Client: My target is a DUF4280 domain-containing protein: MSKPAATSTALMLCSFGVAPASLNVLPTSGVLIEGKPAATITDSAPMLNVPPFGMCTSLANPTVAAATAAAMGVLTPMPCIPATTPWVNGATQTLIGGKPALTLGAQCTCANGGVIQILNPGSMTTLEG

My starting design is a 68-residue minibinder: DKYSMLVLRNPDGETKIFFIKDDEDDFISITQDLNGRFALADSEEDYYARRISKKEAIKLIEEMMKKL

The predicted pose of the binder on its target:
């Protein structure tokens, strides 16, 4: 099953984030898709590959929990600091630099309870199985 | 250029509604928290969340629904 390839500038959304964020892929593999560095499932480093999603609203985030308690239970969002793990459900047959390619449909999780998914993979015509 | 709408319900009961133009980096997000209060974030506000009234939230949702 072919899926659209993810590249640098792919648009992502976190379920507890208030804003989308753009994937940043370092060009270390030398592979470009539509002029942009191709992403792999290991492109999940916090603050490097995965920038903040604006503010975070998760009560599992200790700073959100503390701010909310200080506001007497009124949910108080605090800056997103991603605590991400490697992507799952990338390509099964396509390797980039020895690593499975990242594709639409992959998911990344944050330790604060957020599920991160790709909204726009950044490629328009490139499919990877 | 139309907006895509996504509704996310988190396990804690919080609900988020996103209206996003994928190709223009333009978005609005509306969060209803566990106490029924509303917050708005958008691309014009540097990704901060600010409080809005229920009336403001409903009006904005109705307006954005026309742009789908």
């Amino acid at each position: 099953m072919s899926k659209p390839a993810a590249t640098s500038t792919a648009l992502m959304l976190c379920s507890f984030g208030v804003a989308p964020a753009s994937l940043n892929v370092l060009p270390t593999s030398g592979v470009l898709i539509e002029g942009k560095p191709a992403a792999t499932i290991t492109d999940s480093a916090p603050m490097l590959n995965v920038p903040p999603f604006g503010m975070c609203t998760s009560l599992a985030n200790p700073t959100v929990a503390a701010a909310t308690a200080a506001a007497m239970g009124v949910l108080t969002p605090m800056p997103c600091i991603p605590a991400t793990t490697p992507w799952v459900n990338g390509a099964t047959q396509t390797l980039i630099g020895g690593k499975p390619a990242l594709t639409l449909g992959a998911q990344c999780t944050c330790a604060n309870g957020g599920v991160i998914q790709i909204l726009n993979p950044g490629s328009m015509t490139t499919l990877e199985g | 250029d139309k907006y895509s709408m996504l509704v996310l319900r988190n396990p804690d009961g919080e609900t988020k509604i996103f209206f996003i133009k994928d190709d223009e980096d333009d978005f609005i997000s509306i969060t209803q928290d566990l106490n029924g209060r509303f917050a708005l974030a958008d691309s014009e506000e540097d990704y901060y969340a600010r409080r809005i009234s229920k009336k403001e939230a409903i009006k904005l949702i109705e307006e954005m629904m026309k742009k789908l």

What does the site look like?

Consultant: The target offers hydrophobic strand residues, L13 and L119, a loop running from S15 to P20, and further loops bearing T57, V74, L75 and P77. The binder meets them mostly with side chains from four strands. The structures and binding changes I describe are computational predictions, not observations. Each step mutates the best binder so far, which I call the reference.

Client: Does F27->W hurt binding?

Consultant: Yes, it is predicted to hurt, so the start remains the reference. Binder F27 rests on target A19 and P20. With the larger tryptophan, no reliable bound arrangement emerges, leaving no contacts to explain the loss.

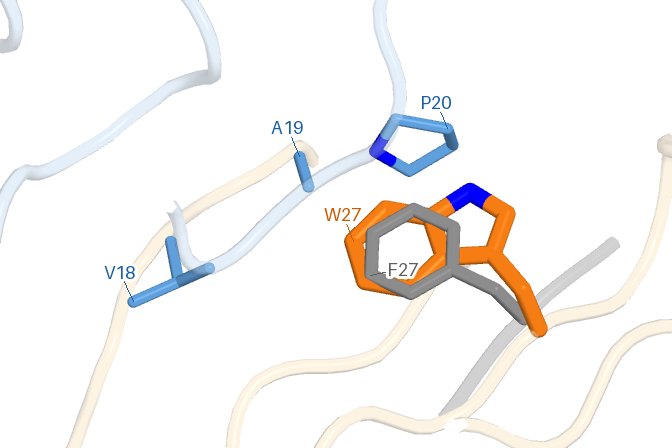
F27->W beside target V18, A19 and P20, with the old side chain gray, the new one orange and target residues blue. Here and below, any dashes link polar atoms that lie close in one sampled model; the text goes by what most predictions agree on, which may be fewer bonds.

Client: What's the likely effect of L6->R?

Consultant: Likely a large gain in predicted binding, and this becomes the reference. On the binder's first strand, leucine touches only target L119, while arginine reaches L13 too. Binder L8 also picks up target L13. Arginine may suit this spot by pairing a packing surface with a water-friendly tip.

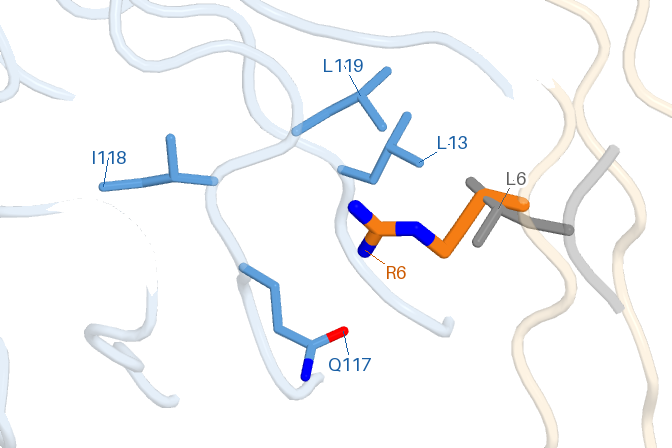
L6->R beside target L13, Q117 and L119.

Client: What does F18->L + N35->D do to binding?

Consultant: It sharply weakens predicted binding, so neither mutation stays. Binder F18, on the second strand, lies against target L13, V18 and A19, whereas binder loop residue N35 only grazes target G73. The variant has no dependable placement. Losing the aromatic ring is my main suspect, but the two mutations cannot be separated.

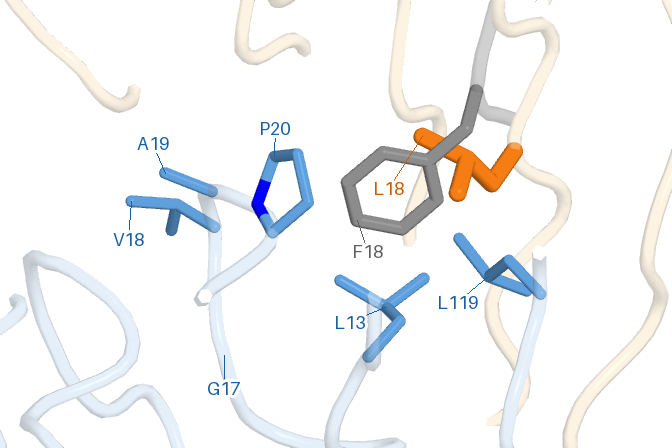
F18->L among target L13, V18, A19 and P20.

Client: I need a binder at least as good as the reference. Does A41->I clear that bar?

Consultant: No, it is predicted to fall far short. Binder A41, on the fourth strand, sits against target V18, and with isoleucine the complex becomes uncertain. There may be room for a methyl group but not a branched side chain.

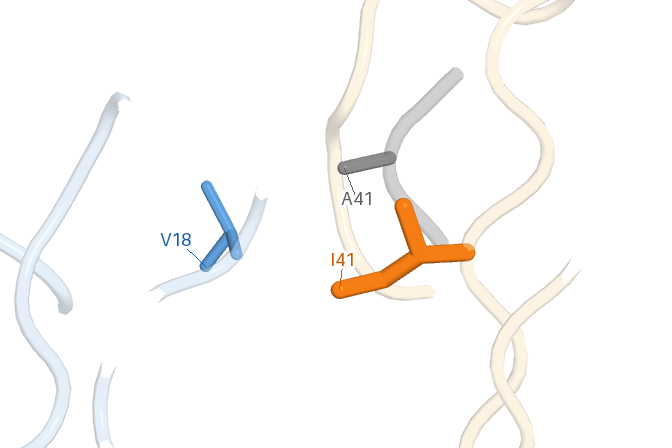
A41->I beside target V18.

Client: Is D33->V neutral as far as binding goes?

Consultant: No, it is modelled as detrimental, and aspartate stays. Either residue on the binder's third strand contacts target L75, but with valine, binder R51 loses its hydrogen bond to the L75 backbone. Perhaps the negative aspartate helps position that arginine.

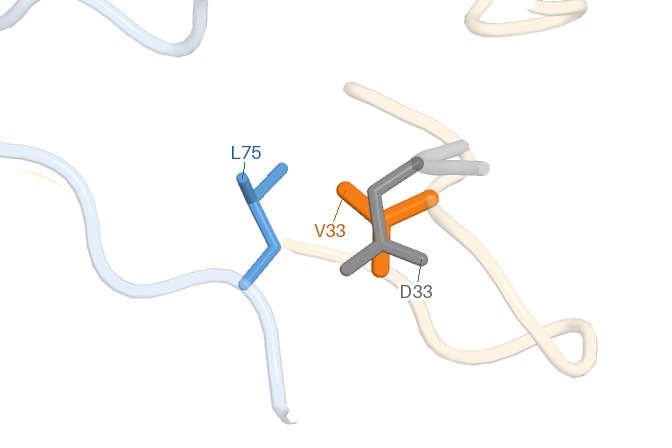
D33->V beside target L75.

Client: With R6 now in the binder, does F27->W hurt binding?

Consultant: No, this time it is predicted to help, and it joins the reference. The third-strand tryptophan keeps phenylalanine's contacts with target A19 and P20. Binder D23 gains contact with target L11 and a hydrogen bond to target N120, while binder Y47 leaves target A19. Only L6->R distinguishes the two attempts, so a mutation's value can depend on its background.

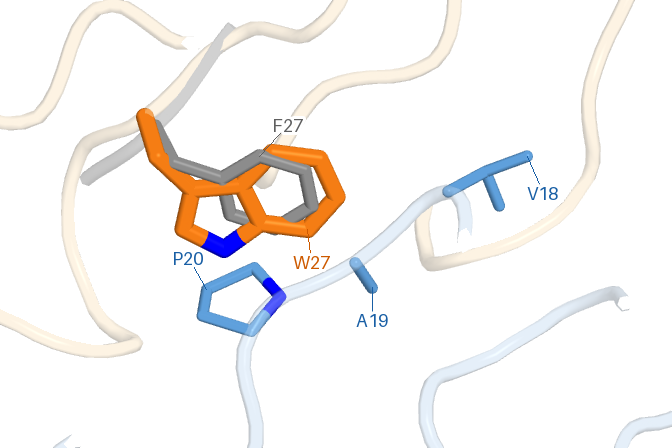
F27->W in the R6-bearing binder, beside target V18, A19 and P20.

Client: What's the likely effect of D46->P?

Consultant: A gain in binding is expected, and the proline is carried forward. Binder D46 has no lasting target contact, while proline brushes target V18, A19, G54 and M55. Its neighbour Y47 also settles onto target M55. Proline restricts the backbone, which may hold this binder loop in a useful shape.

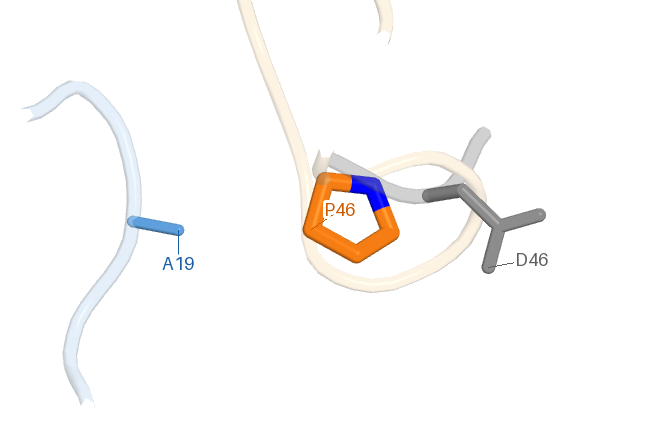
D46->P near target A19.

Client: What does I20->F do to binding?

Consultant: It greatly weakens computed binding, so isoleucine stays. Binder I20, on the second strand, contacts target L11, L13 and L119; phenylalanine trades L11 for P20. Binder D23 also loses target L11, and binder E24 shifts from target A21 and the S22 backbone to L11 and N120. The ring seems to disturb this edge more than a new contact between binder A49 and target P77 can repay.

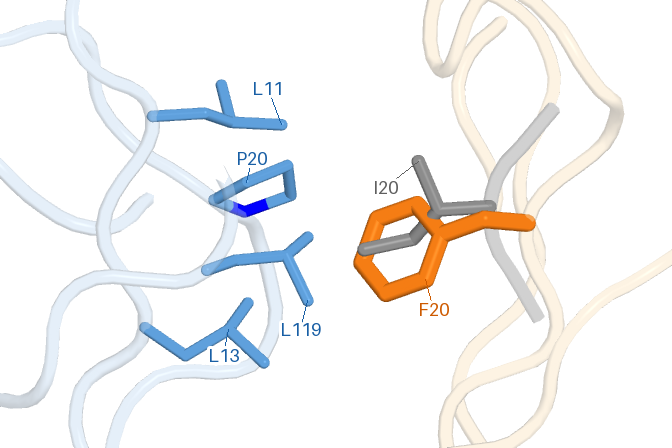
I20->F among target L11, L13, P20 and L119.

Client: Does N10->K + W27->L at least match the reference?

Consultant: No, its predicted binding falls far below, with no convincing docked structure. In the reference, binder N10 hydrogen-bonds to target S15 and leans on F16, while binder W27 covers target V18, A19 and P20. Lysine changes the hydrogen-bonding geometry and leucine offers less surface, so either or both could be responsible.

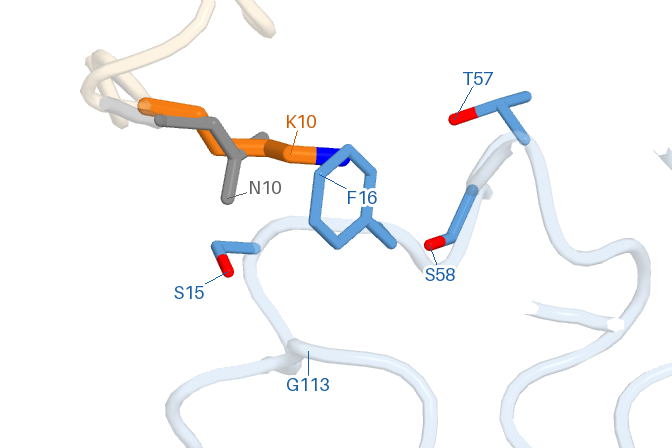
N10->K, with the variant laid onto the reference's pose, near target S15, F16 and T57.

Client: Is Y47->N a neutral change?

Consultant: Yes, neutral in the prediction, so the reference keeps tyrosine. Binder Y47 lies against target G54, M55 and P79, while asparagine only skims the first two. The ring's packing appears dispensable.

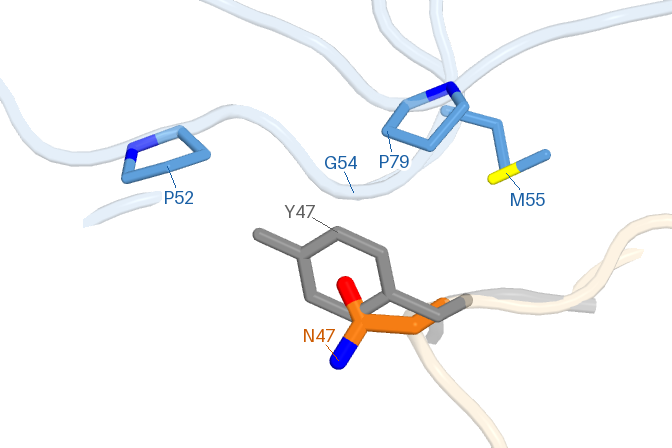
Y47->N near target P52, G54, M55 and P79.

Client: Does R6->N hurt binding?

Consultant: No, modelled binding is essentially unchanged, and arginine stays. Asparagine also reaches target L13 and L119, though binder I20 loses target L13. This suggests that arginine's advantage over leucine does not require a positive charge.

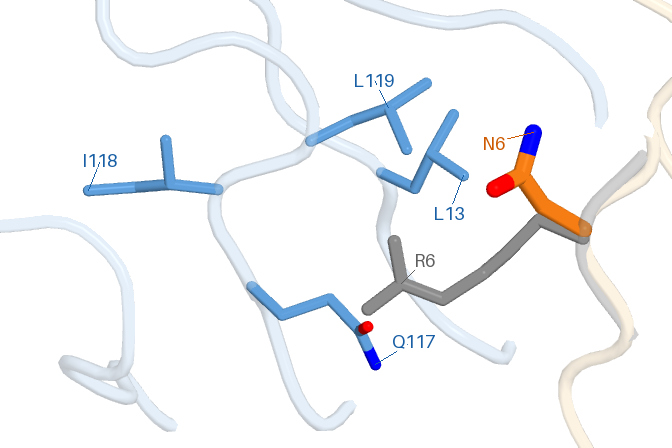
R6->N beside target L13, Q117 and L119.

Client: What's the likely effect of Y47->G?

Consultant: Likely a large loss in predicted binding. Of tyrosine's contacts, only a faint one with target M55 survives. Binder E24 also leaves target A21 and S22, replacing binder D23 on target L11. Since asparagine is tolerated, I suspect glycine's flexibility more than the missing ring.

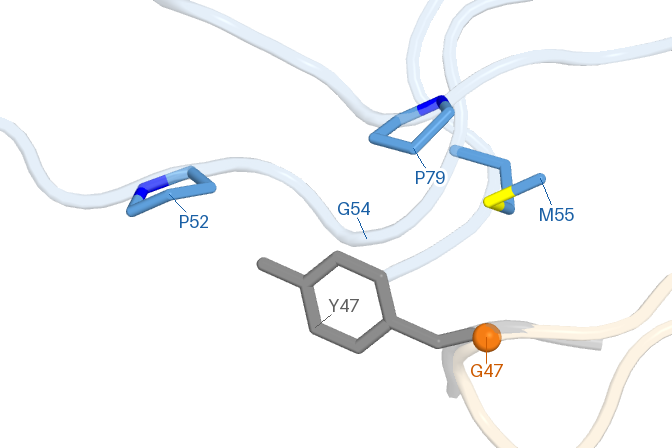
Y47->G near target P52, G54, M55 and P79.

Client: What does L34->Y do to binding?

Consultant: Nothing notable; computed binding holds steady and leucine stays. Binder L34, in a loop, hardly reaches target L59. Tyrosine contacts target L59 and L75 and hydrogen-bonds to the G73 backbone, but binder R6 loses target L119. The changes may cancel out.

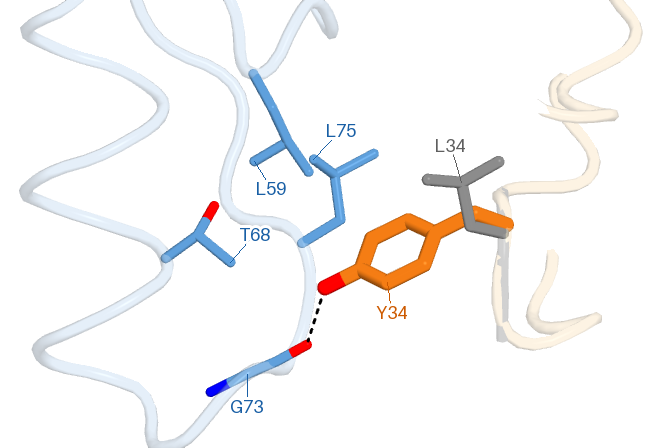
L34->Y near target L59, G73 and L75.

Client: I need to hold the reference's level. Does R37->K manage that?

Consultant: Yes, it is predicted to match the reference, without replacing it. Binder R37, on the fourth strand, touches target V74. Lysine keeps the charge but makes no consistent contact, so that packing probably matters little.

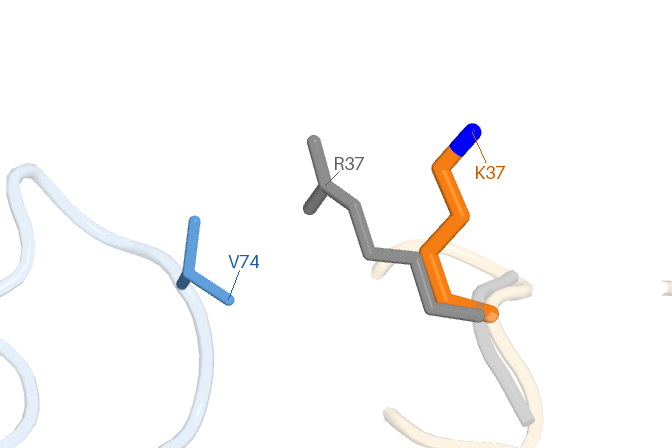
R37->K beside target V74.

Client: Is P11->A + A39->L neutral for binding?

Consultant: No, it is predicted to be beneficial, and both mutations enter the reference. Neither original residue engages the target steadily. Now binder L39, on the fourth strand, reaches target P77, and binder loop residue A11 grazes target F16. Binder D12 gains a hydrogen bond to the backbone of target L59.

In exchange, target S15 loses its contact with binder L8 and its side-chain hydrogen bond with binder N10, and binder K16 leaves target V18. Added hydrophobic packing and a freer loop are both plausible causes, and this step isolates neither.

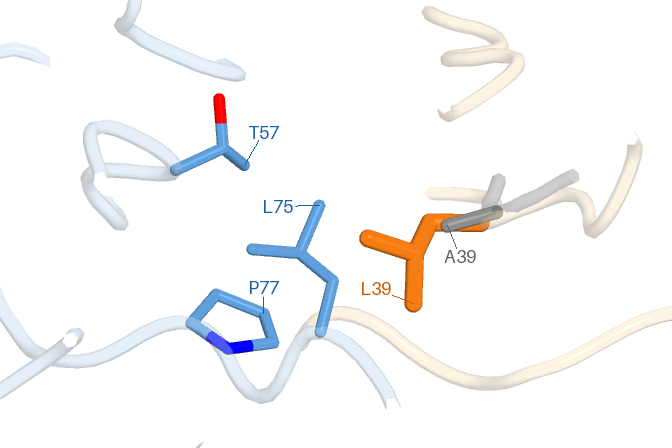
A39->L near target T57, L75 and P77.

Client: Does K16->Y hurt binding?

Consultant: Yes, predicted binding suffers badly. Binder K16, on the second strand, runs along target S15, F16 and G17 and hydrogen-bonds to T57. Tyrosine keeps a bond to T57, adds one to the F16 backbone and contacts F16, G17, V18 and T57. It loses S15, and binder E14 loses target F16. These contacts don't readily explain so large a drop.

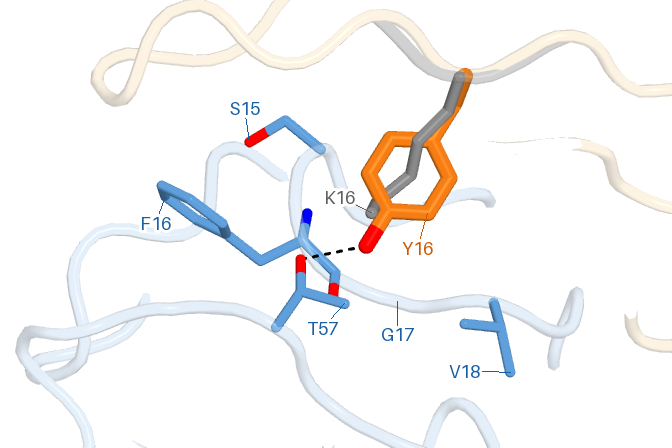
K16->Y among target S15, F16, G17, V18 and T57.

Client: What's the likely effect of A11->L?

Consultant: Likely no real change in modelled binding, so alanine stays. Both side chains only brush target F16, and leucine also skims target G113. The extra bulk apparently finds little to grip.

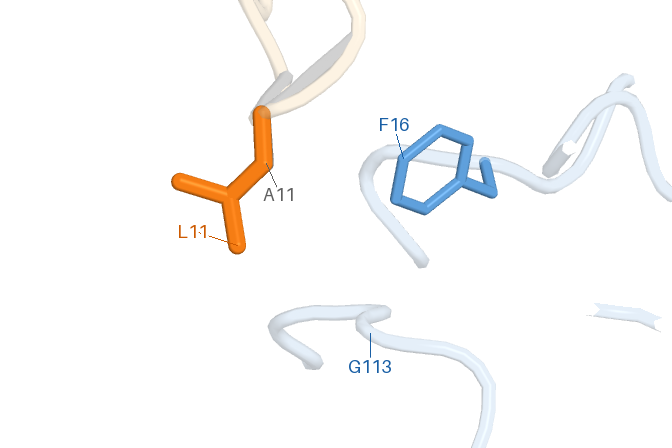
A11->L near target F16 and G113.

Client: What does L39->P do to binding?

Consultant: It is expected to weaken binding severely, so leucine stays. Binder L39 rests on target P77, while the proline variant cannot be placed with confidence. Proline lacks the backbone NH used in strand pairing, so it may distort the binder's sheet.

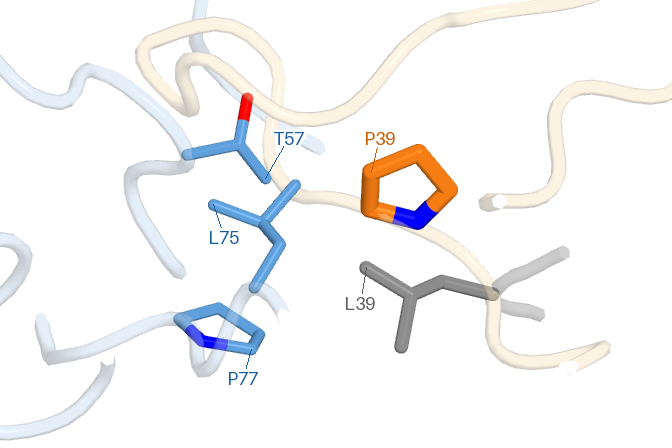
L39->P, with the variant laid onto the reference's pose, near target T57, L75 and P77.

Client: Which design comes out best overall?

Consultant: The one carrying L6->R + P11->A + F27->W + A39->L + D46->P. Its predicted binding is far better than the start's, and its interface is modelled with confidence. Its sequence is: DKYSMRVLRNADGETKIFFIKDDEDDWISITQDLNGRFLLADSEEPYYARRISKKEAIKLIEEMMKKL

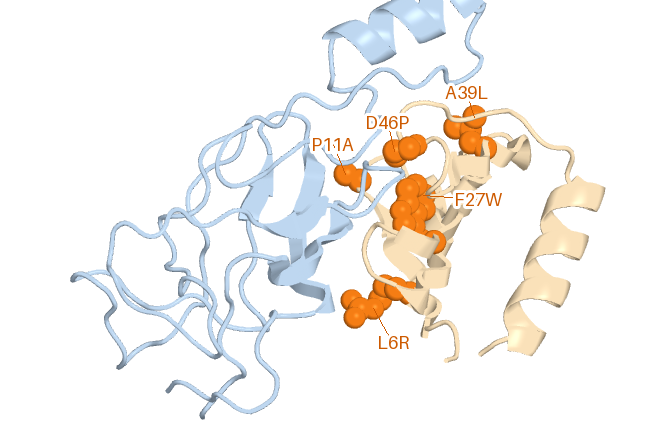
The whole final complex, with the target pale blue, the binder pale orange and side chains that differ from the start as orange spheres.

Client: So what does this target want from a binder?

Consultant: The predictions favor a closely fitted hydrophobic face over target L11, L13 and V18 to P20. On the binder, that means aromatic F18, aliphatic I20, small A41 and, with R6 present, W27. Binder position 6 does well with polar arginine or asparagine against target L13 and L119.

Around that face, the favored design hydrogen-bonds through binder N10 to target S15, E14 and K16 to target T57, S29 to target V18, and R51 to target L75, perhaps helped by binder D33. The predictions also favor proline at binder position 46, and L39 together with A11. Binder positions 11, 34 and 37 show some tolerance, as does 47 for asparagine.

They argue against extra bulk at binder positions 20 and 41, tyrosine at 16, valine at 33, glycine at 47 and proline in the strand at 39, and against the pairs F18->L + N35->D and N10->K + W27->L.